A nanobody against a gamma-glutamylcyclotransferase family protein

The site on this gamma-glutamylcyclotransferase family protein poses a mixed chemical problem. Glutamates and an arginine lie among exposed aliphatic side chains and stretches of accessible backbone, so a binder must cover nonpolar surface while leaving charges and hydrogen-bonding groups satisfied. All structures and binding outcomes described here are computed rather than measured.

Target sequence: MKLFVYGTLKRGFSRATVLQGETYLGTARTQTRYRMFNCGNYPGLVEVPEGLSIEGELWEVRPECLERLDEIEGVEIGLYQRVKVLLKSPHDRVDAETYLYLQSIEGMPDCGVRWG

Starting nanobody: EVQLVESGGGLVQPGGSLRLSCAASGFTIDKKVMAWFRQAPGKEREGVSGIYAIADYTYYADSVKGRFTISSDNAKNTVYLQMNSLRPEDTAVYYCARARRIKNGRWTESYVDYWGKGTLVTVSS

Co-folded model of the target and the binder:
Amino acid sequence: MKLFVYGTLKRGFSRATVLQGETYLGTARTQTRYRMFNCGNYPGLVEVPEGLSIEGELWEVRPECLERLDEIEGVEIGLYQRVKVLLKSPHDRVDAETYLYLQSIEGMPDCGVRWG
Amino acid sequence: EVQLVESGGGLVQPGGSLRLSCAASGFTIDKKVMAWFRQAPGKEREGVSGIYAIADYTYYADSVKGRFTISSDNAKNTVYLQMNSLRPEDTAVYYCARARRIKNGRWTESYVDYWGKGTLVTVSS
């Protein structure tokens, strides 16, 4: 399964070791349908009609890693939701998912297009 | 058996500090939503702060932001609430809780599956 990561899971960031042993496919950008907010020690991505093109990384992840990722991202408790992501060319035909932030972004600073 | 045991409550002057502890047994805290609630005399119980430690997620009610800090020590299976710059309106019984989920950074009592017995904090000159 292909996963777009944009925050602490990126290479060289605090959670990068979670993807150790998975396959890095390169950099990618989202279509202009997203905004990213600083939630403290990590970013939160939200989908909006007129957003930005968010910079990140594309990975091929095994089912076992995906289960661990869902736990870390708190999918069951409602912290993030894993959904399909719209990517720009040359990745516009890639069937990929990402984590969208489900909690309030009220009062959180906009991070622009890149975490870090 | 799930148990939550609070400690660290007491009498403190306005502007003072206290640290509350919640020792958990029967489960590991890092993969659960842990929260502090409080109930002041004559008021409804309200959410104060929460933590989902594996995601490094923390949340605070607006009334305590900047003054209170939630943290955990997973090796001791304990959640803490550091309370600084205390005010008389912080006087309450403080409860540790475990919750199944969060919604928009809020904890309602309907999401709580286990409560501690509470510890009294009195802020008075």

Numbering runs sequentially along each chain, without an antibody scheme, and all mutations are in the binder. At the start, K31 in CDR1 forms a salt bridge with the target's helical E71, and V33 rests on the target's I77. CDR2 contributes Y52, I54 and Y57, while CDR3 lies along the target's I77, L79 and Q103. Each round modifies the working design, the best so far, and is compared with it.

Round 1 tests I54R+I102F, and the predicted verdict is an impaired binder. In CDR2, R54 gains a salt bridge to the target's E71 but loses the bond from its backbone to the target's R15. In CDR3, F102 keeps a main-chain hydrogen bond with the target's I77 but gives up packing against I77, L79 and Q103. Either loss could outweigh the new charge pair.

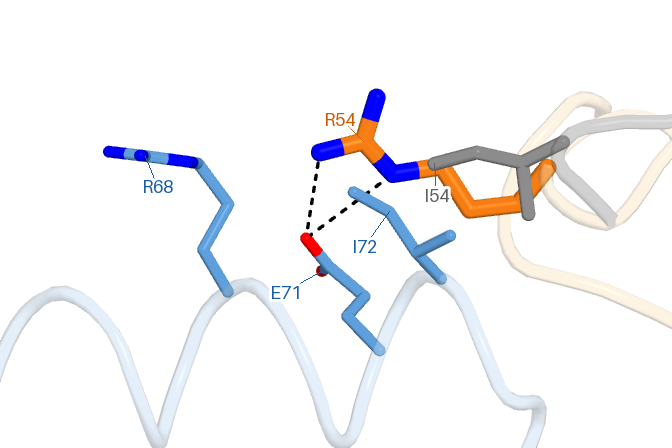
I54R beside target R68, E71 and I72, with the old side chain gray, the new one orange and target residues blue. These views use one predicted model apiece and draw its polar contacts as dashes; the text counts only contacts that most of the models share.

Following R101W in round 2, predicted binding is reduced. This CDR3 arginine lies against the target's I77, and tryptophan keeps that contact while also reaching G78. The contacts do not explain the decline, but they show that touching more of the target need not help.

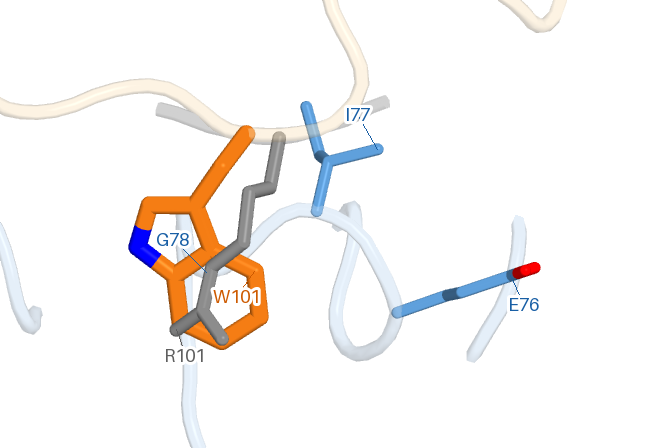
R101W with target E76, I77 and G78.

With R101Y+I102N in round 3, computed affinity falls below that of the working design. The binder's Y101 still meets the target's I77. N102 bonds through its backbone to the target's Q103, but loses its nonpolar packing and the main-chain bond to I77. A polar amide may suit this greasy patch poorly, although the two mutations cannot be separated.

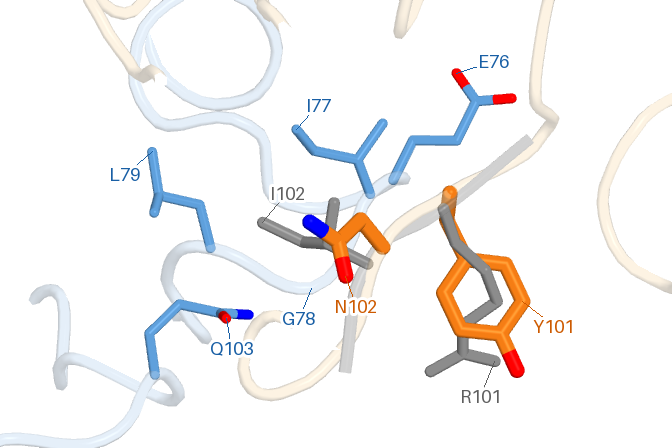
R101Y+I102N with target E76, I77, G78, L79 and Q103.

Round 4 makes Y52I, and the modelled interface is likely far worse. The tyrosine hydrogen-bonds to the backbone of the target's E71 and covers G74 and I77. With isoleucine, no reliable binding geometry emerges. A short, branched side chain has neither the ring to lie over a glycine nor the hydroxyl to reach the backbone, which suggests that Y52 anchors the complex.

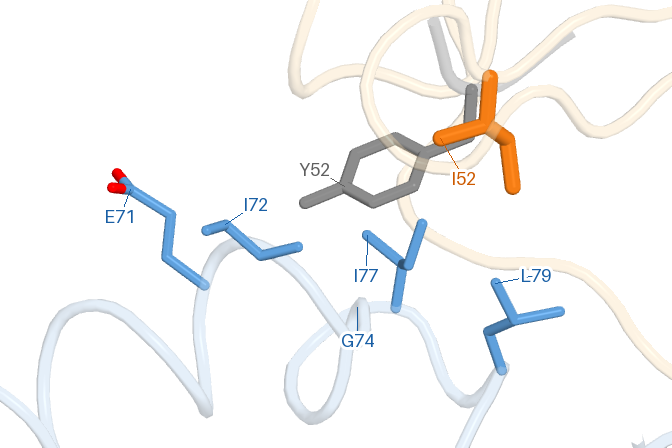
Y52I with target E71, I72, G74, I77 and L79.

Round 5 tests Y57F+I102V, giving a roughly equivalent binder by prediction. F57 keeps the target's L79 and Q103 but no longer touches Y42. V102 preserves the main-chain bond to the target's I77, though it packs only against Q103. These conservative changes appear tolerated together, and the starting sequence remains the working design.

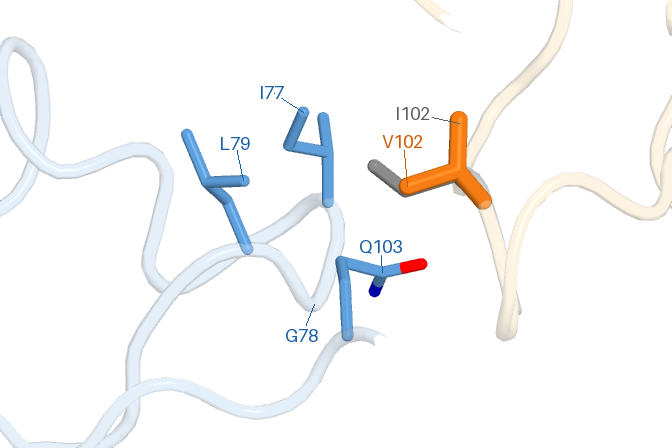
I102V with target I77, G78, L79 and Q103.

Following V33L+I54L+I102V+G105N in round 6, predicted binding is enhanced. L33 still rests on the target's I77, and L54 retains both the packing on E71 and I72 and the backbone bond to R15. N105, like the glycine before it, bonds through its backbone to the target's Q103. V102 keeps its bond to I77 and trades its packing for a backbone bond to Q103. A subtly better fit is plausible, but no single mutation can claim the credit. All four are carried forward.

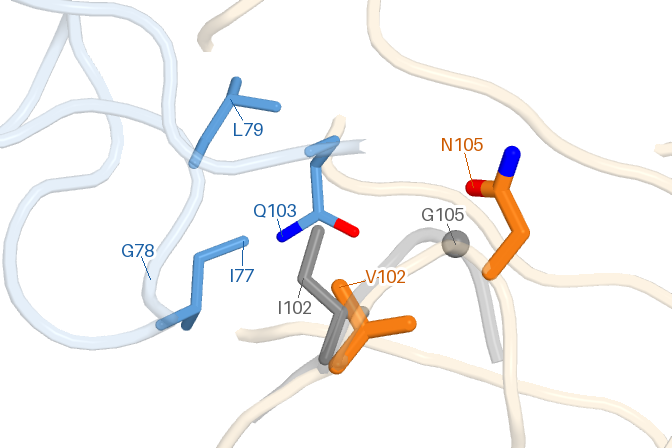
I102V+G105N with target I77, G78, L79 and Q103.

With T58S in round 7, computed affinity about matches that of the working design. Neither side chain at this CDR2 position makes a lasting contact with the target, so removing a methyl group probably matters little. The threonine stays.

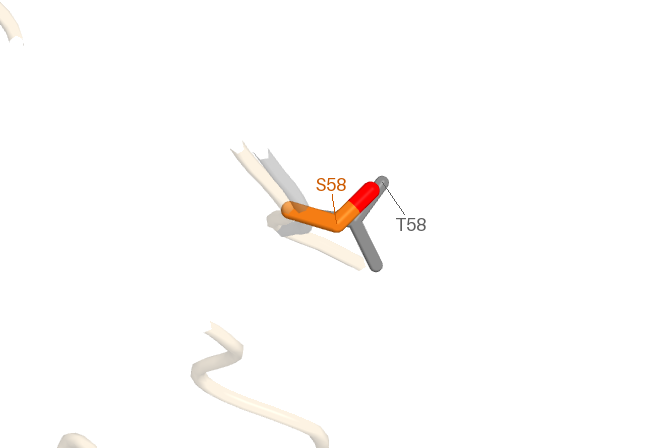
T58S, with no target residue close enough to be drawn.

Round 8 makes L33N+Y52H+D56E+Y57R, and the modelled interface is likely far worse. In the working design, L33 and Y57 cover the target's I77 and L79, D56 pairs with the target's R15, and Y52 bonds to the E71 backbone. The variant cannot be placed with confidence. Putting polar groups against nonpolar surface may contribute, though losing Y52 could be enough.

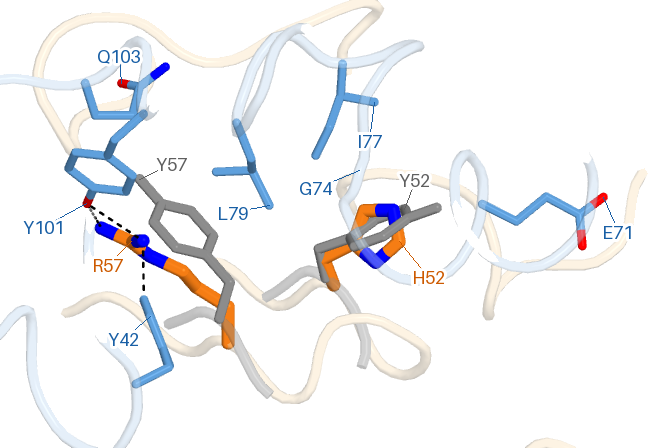
Y52H+Y57R with target Y42, E71, G74, I77, L79, Y101 and Q103.

Round 9 tests Y52I+A55G, and the predicted verdict is a severely impaired binder. I52 touches the target's I77 but loses E71 and G74. The backbone bond to the target's R15 passes from L54 to G55, whose alanine predecessor only grazed the target, and the binder's Y57 gains hydrogen bonds to R15 and E73. These new bonds apparently cannot replace what Y52 supplied.

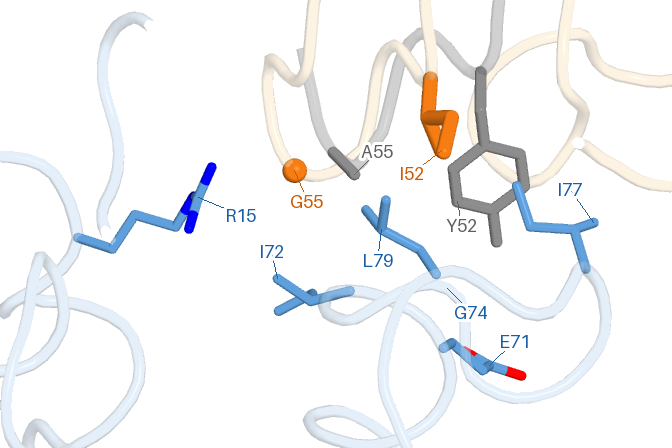
Y52I+A55G with target R15, E71, I72, G74, I77, L79 and Y80.

Following Y52F+A55L+R101S+V102L in round 10, predicted binding is greatly reduced. F52 still covers the target's G74 and I77 but, lacking a hydroxyl, cannot bond to the E71 backbone. L55 adds packing on the target's Y42, L79 and Y80, S101 stays against I77, and L102 exchanges its bond to Q103 for packing. The missing hydroxyl is a reasonable suspect, though four simultaneous mutations cannot prove it.

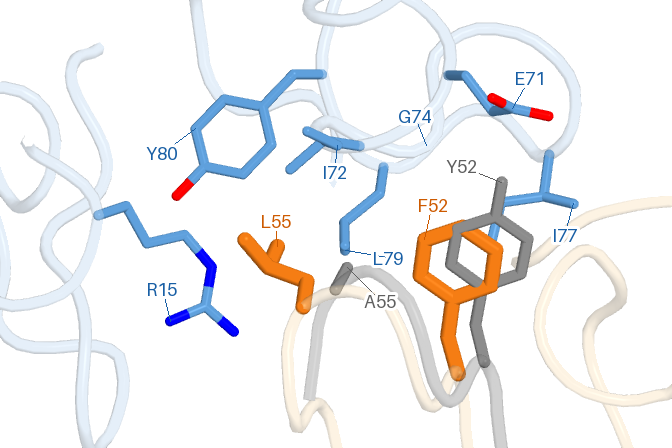
Y52F+A55L with target R15, E71, I72, G74, I77, L79 and Y80.

With D30I+K31R in round 11, computed affinity rises above that of the working design. R31 keeps the salt bridge to the target's E71 without the lysine's packing, and position 30 has no persistent contact before or after. Arginine's guanidinium may pair better with the carboxylate, or removing an aspartate may ease the approach to an acidic helix. Both mutations are kept.

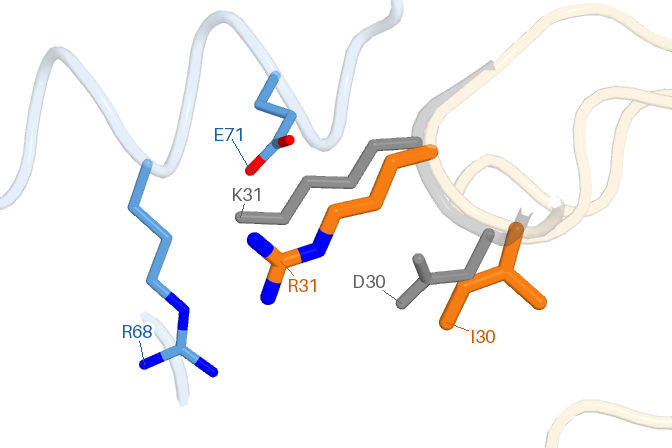
D30I+K31R with target R68 and E71.

Round 12 makes Y52Q+R100V, and the modelled interface is likely far worse. Glutamine can donate hydrogen bonds, yet Q52 only rests on the target's I77, leaving E71 and G74. Position 100 in CDR3 merely brushes the target's E76 and I77 with either residue. The tyrosine's loss is the likelier cause, although removing a positive charge near E76 may add to it.

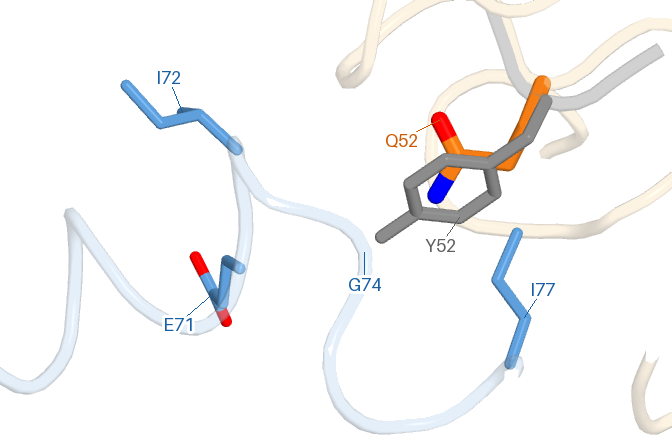
Y52Q with target E71, I72, G74 and I77.

Round 13 tests L33F+Y52K+A55M+R101Y, giving a severely impaired binder by prediction. No dependable arrangement is found, so the new contacts are unknown. Three of the replaced residues lay against the target's I77, and the fourth was a small alanine at the interface. Crowding is possible, on top of the loss of Y52.

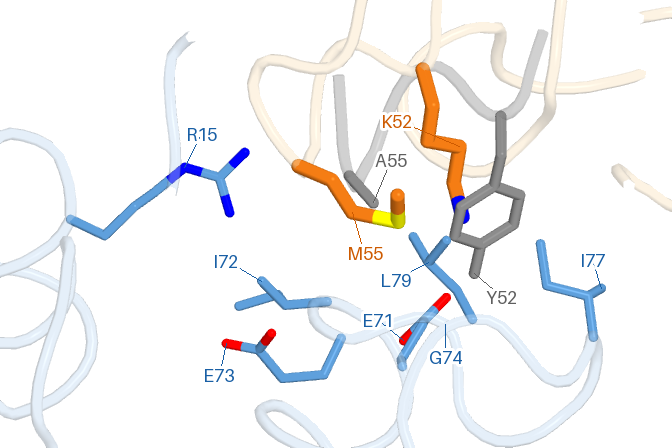
Y52K+A55M with target R15, E71, I72, E73, G74, I77 and L79.

Following L54K+Y57V in round 14, predicted binding is greatly reduced. Like R54 earlier, K54 gains a salt bridge to the target's E71 and loses the backbone bond to R15, which here moves to the binder's A55. V57 contacts the target's Y42 instead of L79, and the binder's K32 pairs with the target's E76. Two new salt bridges do not compensate, perhaps because the loop shifts and L79 loses its aromatic cover.

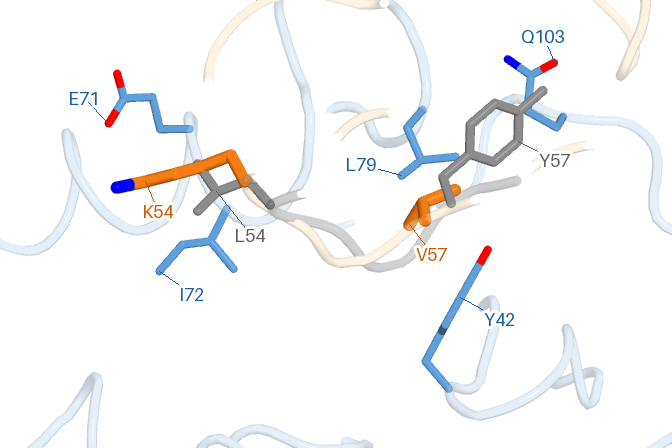
L54K+Y57V with target Y42, E71, I72, L79 and Q103.

With W107T in round 15, computed affinity exceeds that of the working design. Neither residue holds a steady contact with the target, but V102 now packs against the target's I77. Removing the bulky indole may let CDR3 settle more closely, an indirect effect. The mutation is kept.

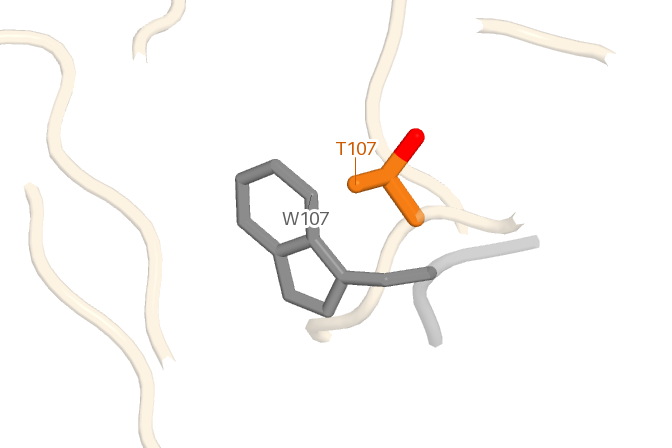
W107T, with no target residue close enough to be drawn.

The best design overall carries D30I+K31R+V33L+I54L+I102V+G105N+W107T. It is predicted to bind far better than the starting nanobody, with a confidently modelled interface.

Final sequence: EVQLVESGGGLVQPGGSLRLSCAASGFTIIRKLMAWFRQAPGKEREGVSGIYALADYTYYADSVKGRFTISSDNAKNTVYLQMNSLRPEDTAVYYCARARRVKNNRTTESYVDYWGKGTLVTVSS

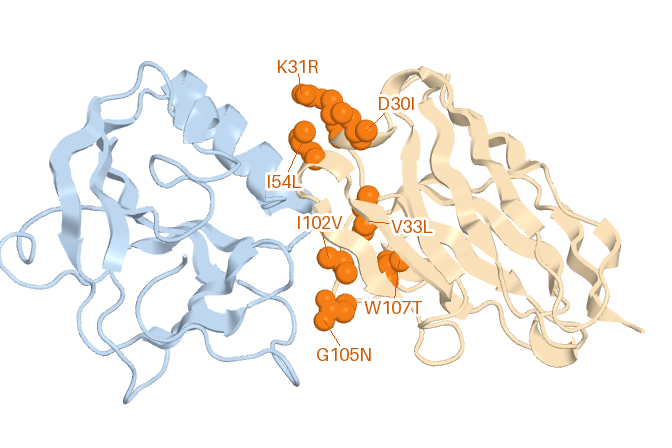
The final complex, with the target pale blue, the binder pale orange and side chains that differ from the start as orange spheres.

For this target, the predictions favor above all a tyrosine at binder position 52, covering the target's G74 and I77 and bonding to the E71 backbone. Every variant lacking it fares far worse. Around it they favor a positive residue at 31 for the target's E71, aliphatic residues at 33 for I77 and at 54 for E71 and I72, and an aromatic ring at 57 for L79. In CDR3, they favor a small branched aliphatic residue at 102, main-chain bonded to the target's I77, with backbone bonds from 102, 104 and 105 to Q103, and threonine over tryptophan at 107. They disfavor tryptophan at 101 and, on evidence from combined mutations only, positive charge at 54 and bulky or polar residues at 102. Extra contacts bring no predicted gain where they displace this core of packing and backbone hydrogen bonds.